Scientist: The target is a bacterial YCII-related domain-containing protein: MNHYLVLLIRRPQLDPAVVPLHLAYLERLRGEGRVQLSGGFSDKSGGAYLLHAADLAEATALVHQDPAHVSGGWDITVHEWLAH

The starting antibody Fv is: VH: EVQLLESGGGLVQPGGSLRLSCAASGFTLSDYEISWVRQAPGKGLEWVSSIVGPRGFIYYADSVKGRFTISRDNSKNTLYLQMNSLRAEDTAVYYCARFPLEGRDSYDDDSVWGQGTTVTVSS VL: QAVLTQPASLSASPGASASLTCTLRSGYSVRHYAIYWYQQKPGSPPQYLLRYKSDSYKQQGSGVPSRFSGSKDASANAGILLISGLQSEDEADYYCMIDLDIVNVFGGGTKLTVL

Backbone model:
């Protein structure tokens, strides 16, 4: 029900092989109605996705299943976004 | 007119160093992804390195990491490639290219290529 | 092995259509990537033709004729460059490219012969 902005900022030692797994995870979440918008930043410093969850605990659990989180290659933060 | 012009190619011995330059005109380098792409004689295109956007995020092909350094001087609108520890397999024409950025809908999006500069690594 | 695979050569007659494929390796889904296409004639640098991610997210290069178009074959996991109404000046090498985020990857190229 609520909106959570997930920010992903690259760490220097990220493994590029994780990126296809991360994209597949986001595709699955989009098919389940959980991801509304996603994309990389134009300077390639990282990216973001807009996550739909009932509360912060659910949002965090979904982010913790993301291969980008599991790999440790990004600094990831989750913010409830009170967007209109 | 949007242009890229490479220079600095030449003959160098294995283990040597060379610095390539790419002068840009008609656009601002820091607004785009600017890349070095090489083509060995009779071979296909191989991406080498890029620098992206105003903050200058840099990334390299595995084949050149630790040996090549991309940089730019925004005041001269010029891209550089410092090539160290050169090997015979680095022999190629080196192109400077502006790559379009995915996700932009209303900007000049064409990829633009220079004419290339030749690097020969031979004893 | 290679992330992008293109056939080494393709022949087609003037006035016909040519369909150039760019197949992604298992583990990469063509749905996730914009496919960039470049033309290279002997002795010249590559020239940008177009990019295609979907019908709502595509871009034609400046001055590139509309007879050049991009598409995808999801069942083959491939991007496609279609050239209709082939002309002799279309004889060239054609490269596909994808942006894998912190690496860029070219296919091996296809030599198109028009006759």
């Amino acid at each position: 029900m609520n909106h959570y902005l997930v920010l992903l900022i690259r760490r220097p030692q990220l493994d590029p092989a994780v990126v296809p797994l991360h994209l597949a995870y986001l595709e699955r979440l989009r098919g389940e109605g959980r991801v509304q918008l996603s994309g990389g930043f134009s300077d390639k410093s990282g990216g973001a996705y807009l996550l739909h969850a009932a509360d912060l605990a659910e949002a965090t659990a979904l982010v913790h299943q993301d291969p980008a989180h599991v790999s440790g290659g990004w600094d990831i933060t989750v913010h409830e976004w009170l967007a209109h | 007119e949007v242009q890229l012009l490479e220079s600095g190619g030449g003959l160098v011995q294995p283990g040597g160093s060379l610095r390539l330059s790419c002068a840009a005109s008609g656009f601002t380098l820091s607004d785009y992804e600017i890349s070095w792409v090489r083509q060995a004689p009779g071979k296909g295109l191989e991406w080498v390195s890029s620098i992206v956007g105003p903050r200058g995020f840099i990334y390299y092909a595995d084949s050149v990491k630790g040996r090549f350094t991309i940089s730019r001087d925004n005041s001269k609108n010029t891209l550089y490639l410092q090539m160290n520890s050169l090997r015979a397999e680095d022999t190629a024409v080196y192109y400077c290219a502006r790559f379009p950025l995915e996700g932009r809908d209303s900007y000049d999006d064409d990829s633009v290529w220079g004419q290339g500069t030749t690097v020969t690594v031979s004893s | 092995q290679a992330v992008l695979t293109q056939p080494a050569s393709l022949s087609a007659s003037p006035g016909a259509s040519a369909s150039l494929t760019c197949t992604l390796r298992s583990g990469y889904s063509v749905r996730h990537y914009a496919i960039y296409w470049y033309q290279q004639k002997p002795g010249s640098p590559p020239q940008y033709l177009l990019r295609y991610k979907s019908d709502s997210y595509k871009q034609q290069g400046s001055g590139v004729p509309s007879r050049f178009s991009g598409s995808k074959d999801a069942s083959a996991n491939a991007g496609i460059l279609l050239i209709s109404g082939l002309q002799s000046e279309d004889e060239a090498d054609y490269y596909c490219m994808i942006d894998l985020d912190i690496v860029n990857v070219f296919g091996g190229g296809t030599k198109l012969t028009v006759l």

How does it sit?

Colleague: All structures and binding outcomes here are computed, not measured. Numbering runs sequentially along each chain; HC and LC mark the antibody's heavy and light chains, and unmarked residues are the target's.

HC Glu33 and LC Asp99 form salt bridges with Lys44 in a target loop, while HC Arg55 pairs with neighbouring Asp43. LC CDR1 lies against the helix from Pro20 to Glu27, and LC CDR3 reaches Arg10, Leu14, Pro16 and Val19.

Scientist: Take HC leucine 101 to isoleucine with LC aspartate 101 to tryptophan. Which word fits the predicted binding, stronger or weaker?

Colleague: Stronger. LC Trp101 trades a salt bridge with Arg10 for broad packing that includes Leu14, Lys44 and Trp74, while HC Ile101 settles against Ser42. Either may help by burying more surface. This mutant becomes the parent, the design to beat.

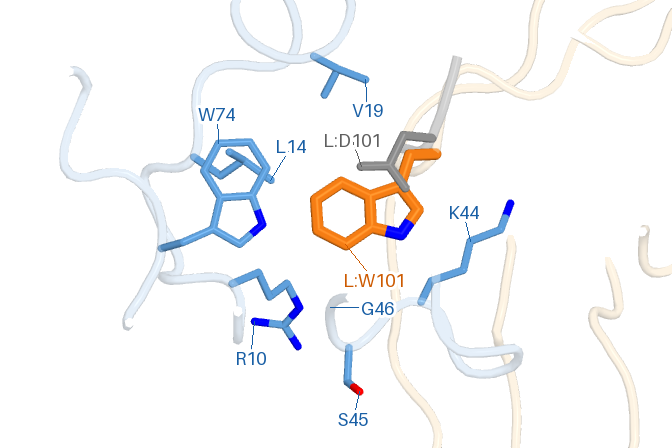
LC aspartate 101 to tryptophan near Arg10, Lys44 and Trp74, with the old side chain gray, the new orange and the target blue. These views use one predicted model apiece and draw its polar contacts as dashes; only those that persist from model to model count as bonds in the text.

Scientist: Is HC tyrosine 59 to alanine with LC arginine 31 to serine predicted stronger or weaker than the parent?

Colleague: Neither, about on par, so the parent stays. The tyrosine's hydrogen bond to Lys44 and the arginine's salt bridge with Glu27 both disappear. The contacts don't explain why that costs so little.

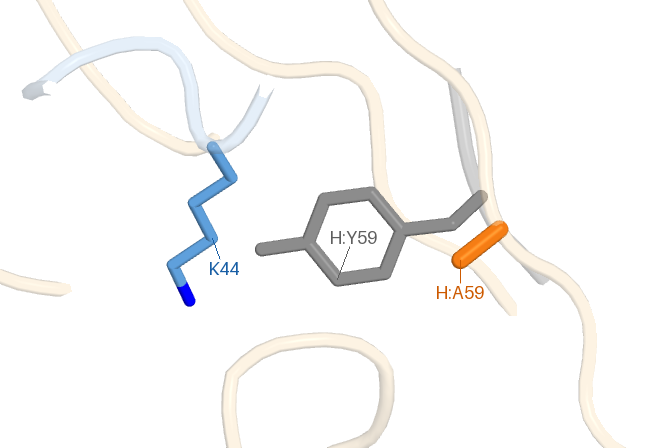
HC tyrosine 59 to alanine, beside Lys44.

Scientist: Claim: HC valine 52 to arginine, HC phenylalanine 57 to tryptophan and LC isoleucine 102 to phenylalanine improve binding. Agree?

Colleague: Disagree; predicted binding is worse. HC Arg52 reaches the Ser42 backbone but puts positive charge near Lys44. Both new rings find packing, yet LC Trp101 loses Leu14 and Trp74, suggesting crowding as well as repulsion.

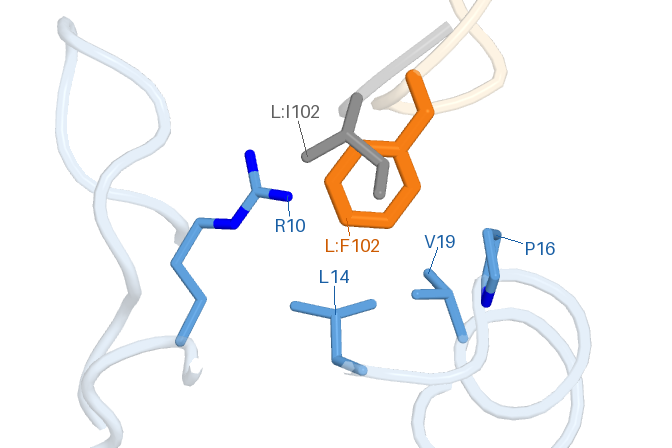
LC isoleucine 102 to phenylalanine, among Arg10, Leu14, Pro16 and Val19.

Scientist: Pick a word for LC arginine 31 to asparagine with LC tyrosine 33 to methionine: stronger or weaker?

Colleague: Neither; the prediction is about equal, and the parent stands. The Glu27 salt bridge goes and methionine only grazes Leu23. New packing between LC His32 and Ala24 may partly compensate.

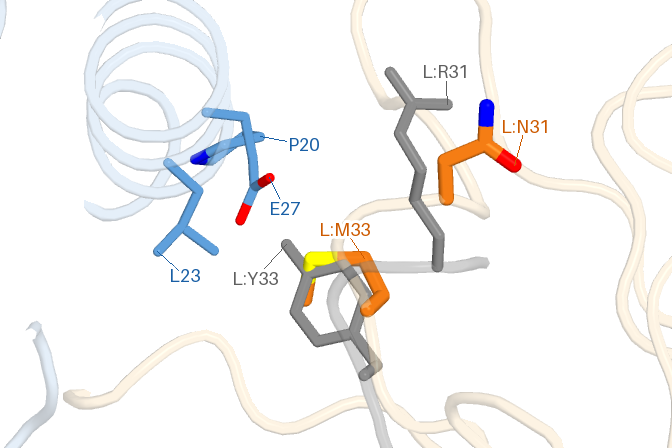
LC arginine 31 to asparagine and tyrosine 33 to methionine, near Leu23 and Glu27.

Scientist: Is the mutant with HC phenylalanine 57 to arginine, LC tryptophan 101 to glycine and LC isoleucine 102 to threonine stronger or weaker?

Colleague: Weaker, as modelled. HC Arg57 pairs with Asp43, but the two LC positions give up their packing, including Leu14 and Pro16. That nonpolar loss probably outweighs the new salt bridge.

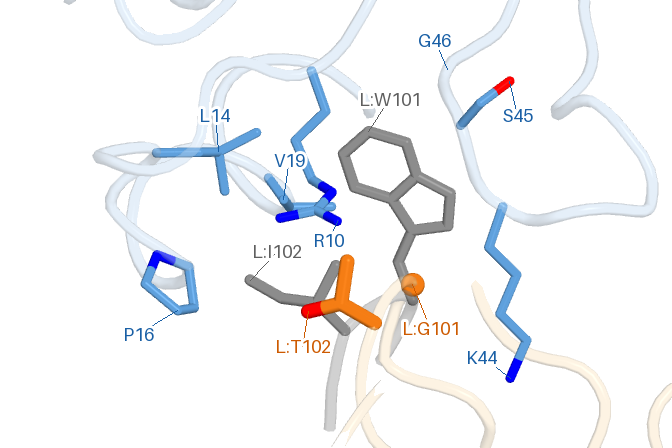
LC tryptophan 101 to glycine and isoleucine 102 to threonine, near Leu14, Pro16 and Lys44.

Scientist: Claim: HC phenylalanine 57 to asparagine with LC tyrosine 33 to phenylalanine beats the parent. Agree?

Colleague: Agree, it is predicted to bind better. HC Asn57 exchanges packing against Arg10 and Lys44 for hydrogen bonds to Asp43's side chain and backbone. LC Phe33 keeps Leu23 covered without a hydroxyl. Each plausibly suits its partner, and both carry forward.

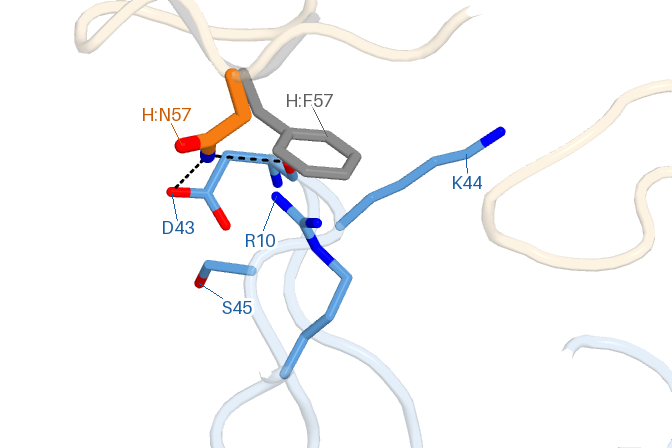
HC phenylalanine 57 to asparagine, near Arg10, Asp43 and Lys44.

Scientist: Which word fits HC tyrosine 59 to glutamate with LC isoleucine 102 to valine, stronger or weaker?

Colleague: Neither; computed binding is about equal, so neither is kept. Glutamate gains a salt bridge with Arg10 but loses Lys44, apparently an even trade. Valine preserves isoleucine's contacts.

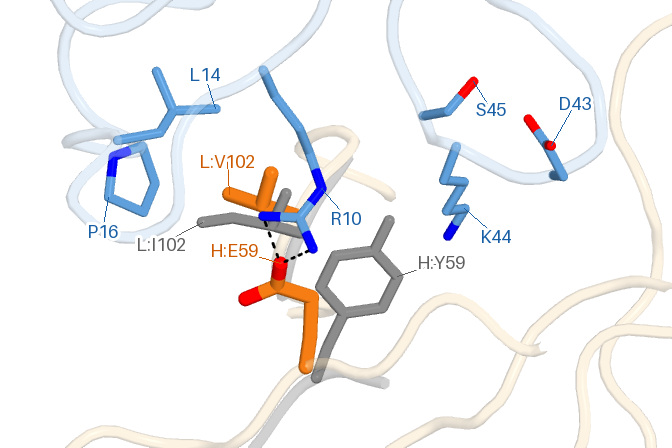
HC tyrosine 59 to glutamate and LC isoleucine 102 to valine, around Arg10, Leu14 and Lys44.

Scientist: Is LC histidine 32 to lysine with LC tryptophan 101 to glutamate stronger or weaker than the parent?

Colleague: Far weaker, by prediction. LC Lys32 lacks histidine's hydrogen bond to Glu27, despite its complementary charge. LC Glu101 pairs with Arg10 but abandons Lys44, Gly46 and Trp74. Either loss could matter.

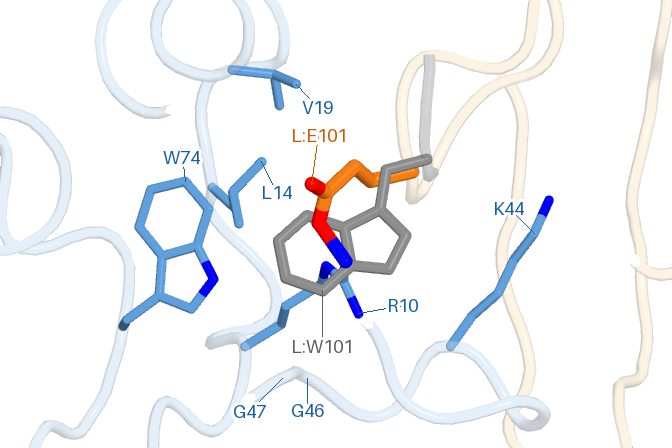
LC tryptophan 101 to glutamate, near Arg10, Lys44 and Trp74.

Scientist: Claim: HC arginine 55 to tyrosine, HC arginine 104 to glutamine and LC histidine 32 to glutamine make a better binder. Agree?

Colleague: Disagree; it is expected to bind far worse. HC Tyr55 cannot keep the Asp43 salt bridge. LC Gln32 still hydrogen-bonds to Glu27 but covers less of the helix. HC position 104 has no lasting contact either way.

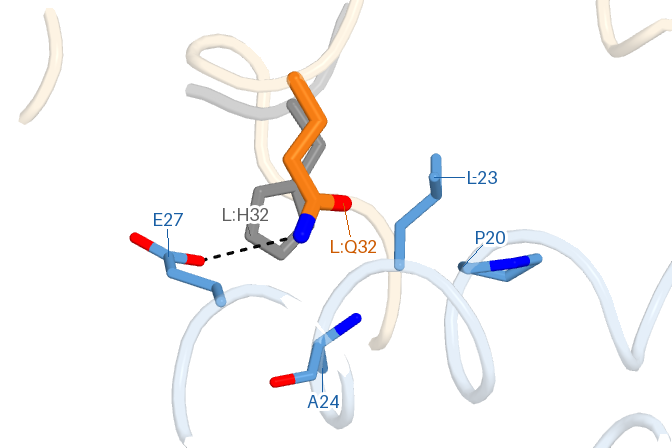
LC histidine 32 to glutamine, beside Leu23, Ala24 and Glu27.

Scientist: Pick a word for LC leucine 100 to isoleucine, LC tryptophan 101 to glycine and LC isoleucine 102 to valine: stronger or weaker?

Colleague: Stronger in the prediction, making this the parent. LC Ile100 holds Val19, and LC Val102 retains Arg10, Leu14 and Pro16. Tryptophan's packing vanishes, so contacts don't explain the gain. Unlike the earlier glycine mutant, though, this one keeps LC position 102 nonpolar.

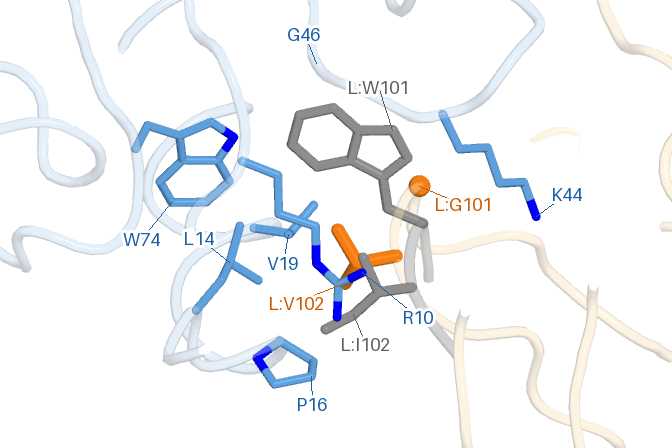
LC tryptophan 101 to glycine and isoleucine 102 to valine, near Leu14, Pro16 and Trp74.

Scientist: Is HC glycine 53 to threonine with LC arginine 31 to asparagine stronger or weaker than that parent?

Colleague: Weaker, as computed. Threonine only brushes Ser42 and Asp43, while HC Asn57 loses a hydrogen bond to Asp43, perhaps because added bulk disturbs HC CDR2. The Glu27 salt bridge also goes.

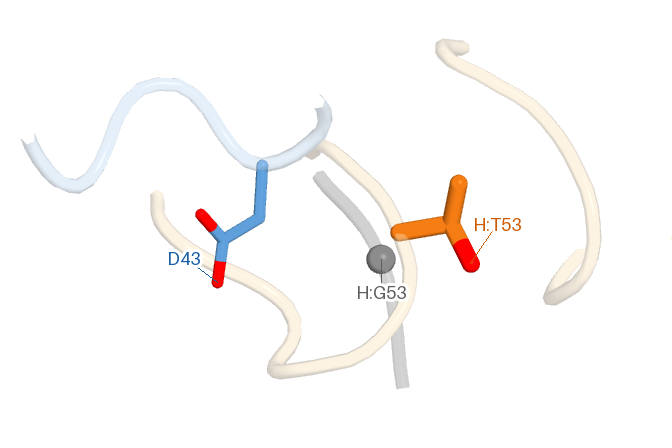
HC glycine 53 to threonine, beside Asp43.

Scientist: Claim: HC valine 52 to histidine with HC glycine 53 to methionine binds better. Agree?

Colleague: Disagree; modelled binding is worse. Histidine adds contact with Lys44 and methionine with Ser42, so contacts alone don't explain it. This stretch may need small residues to hold its shape.

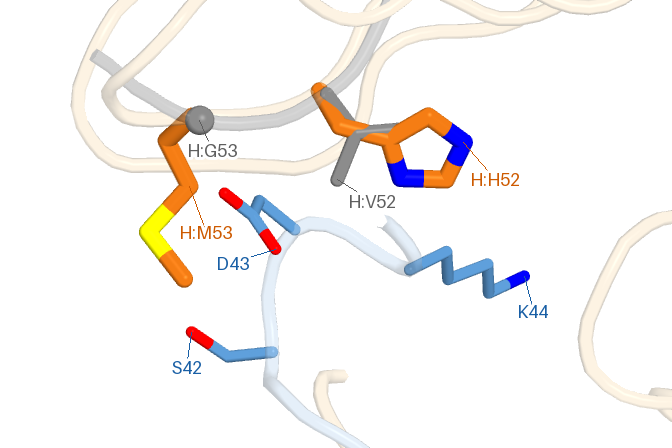
HC valine 52 to histidine and glycine 53 to methionine, along Ser42, Asp43 and Lys44.

Scientist: Which word fits HC glutamate 33 to threonine with LC arginine 31 to asparagine, stronger or weaker?

Colleague: Far weaker, by prediction. Salt bridges to Lys44 and Glu27 both break. Other mutants carrying LC Asn31 suffer less, so losing HC Glu33 is probably the larger cost.

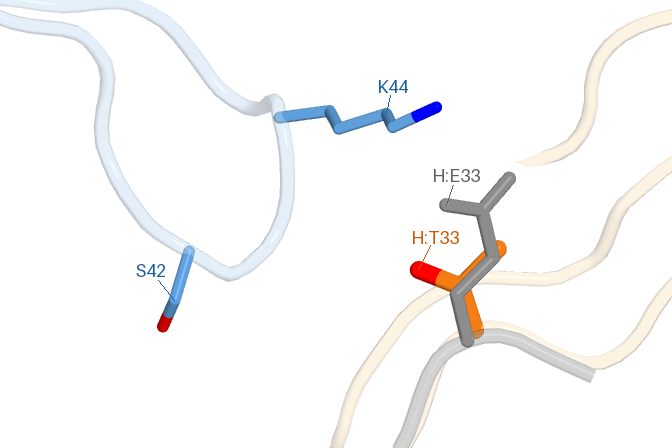
HC glutamate 33 to threonine, near Ser42 and Lys44.

Scientist: Is LC isoleucine 100 to leucine with LC glycine 101 to threonine stronger or weaker than the parent?

Colleague: Weaker, as modelled. Both new side chains merely skim Val19, where isoleucine packs. That looser fit may outweigh a new hydrogen bond from HC Tyr59 to Arg10.

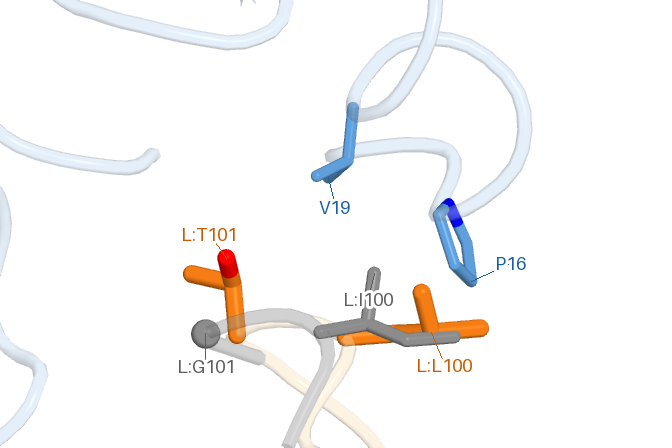
LC isoleucine 100 to leucine and glycine 101 to threonine, near Pro16 and Val19.

Scientist: Claim: HC valine 52 to asparagine, HC tyrosine 59 to glutamate and LC aspartate 99 to glutamate improve on the parent. Agree?

Colleague: Disagree; expected binding is worse. HC Glu59 pairs with Arg10 but forfeits hydrogen bonds to the Asp43 and Lys44 backbone, and LC Val102 loses Pro16. HC Asn52 adds Lys44 contact and LC Glu99 keeps its salt bridge. No single cause is isolated.

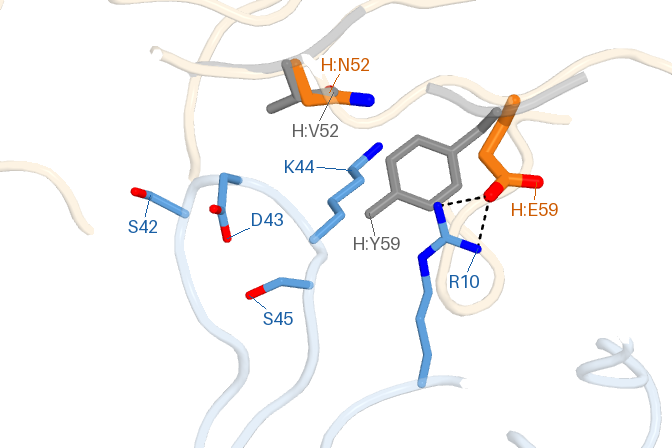
HC valine 52 to asparagine and tyrosine 59 to glutamate, near Arg10, Asp43 and Lys44.

Scientist: Which design is best overall?

Colleague: The current parent, with HC Asn57 and Ile101 and LC Phe33, Ile100, Gly101 and Val102. It is predicted to bind far better than the start, with a confidently modelled interface: VH: EVQLLESGGGLVQPGGSLRLSCAASGFTLSDYEISWVRQAPGKGLEWVSSIVGPRGNIYYADSVKGRFTISRDNSKNTLYLQMNSLRAEDTAVYYCARFPIEGRDSYDDDSVWGQGTTVTVSS VL: QAVLTQPASLSASPGASASLTCTLRSGYSVRHFAIYWYQQKPGSPPQYLLRYKSDSYKQQGSGVPSRFSGSKDASANAGILLISGLQSEDEADYYCMIDIGVVNVFGGGTKLTVL

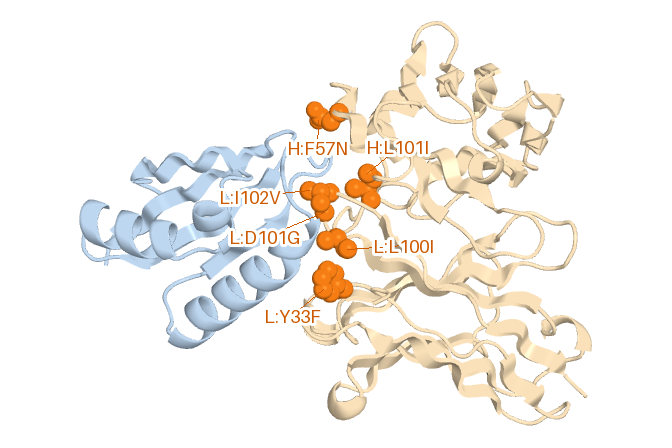
The final complex, target pale blue and binder pale orange, with side chains that differ from the start as orange spheres.

Scientist: What does this target want?

Colleague: The predictions favor polar partners for its loop: acidic HC Glu33 and LC Asp99 for Lys44, and HC Arg55 and Asn57 for Asp43. Along the helix they favor rings, LC His32 and Phe33. Branched nonpolar residues at LC positions 100 and 102 suit Val19, Leu14 and Pro16, and glycine can serve between them.

Because replacements come in groups, these preferences are inferences. The predictions argue against enlarging HC positions 52 and 53, making LC position 102 polar, placing positive charge beside Lys44, or removing the salt bridges to Asp43 and Lys44.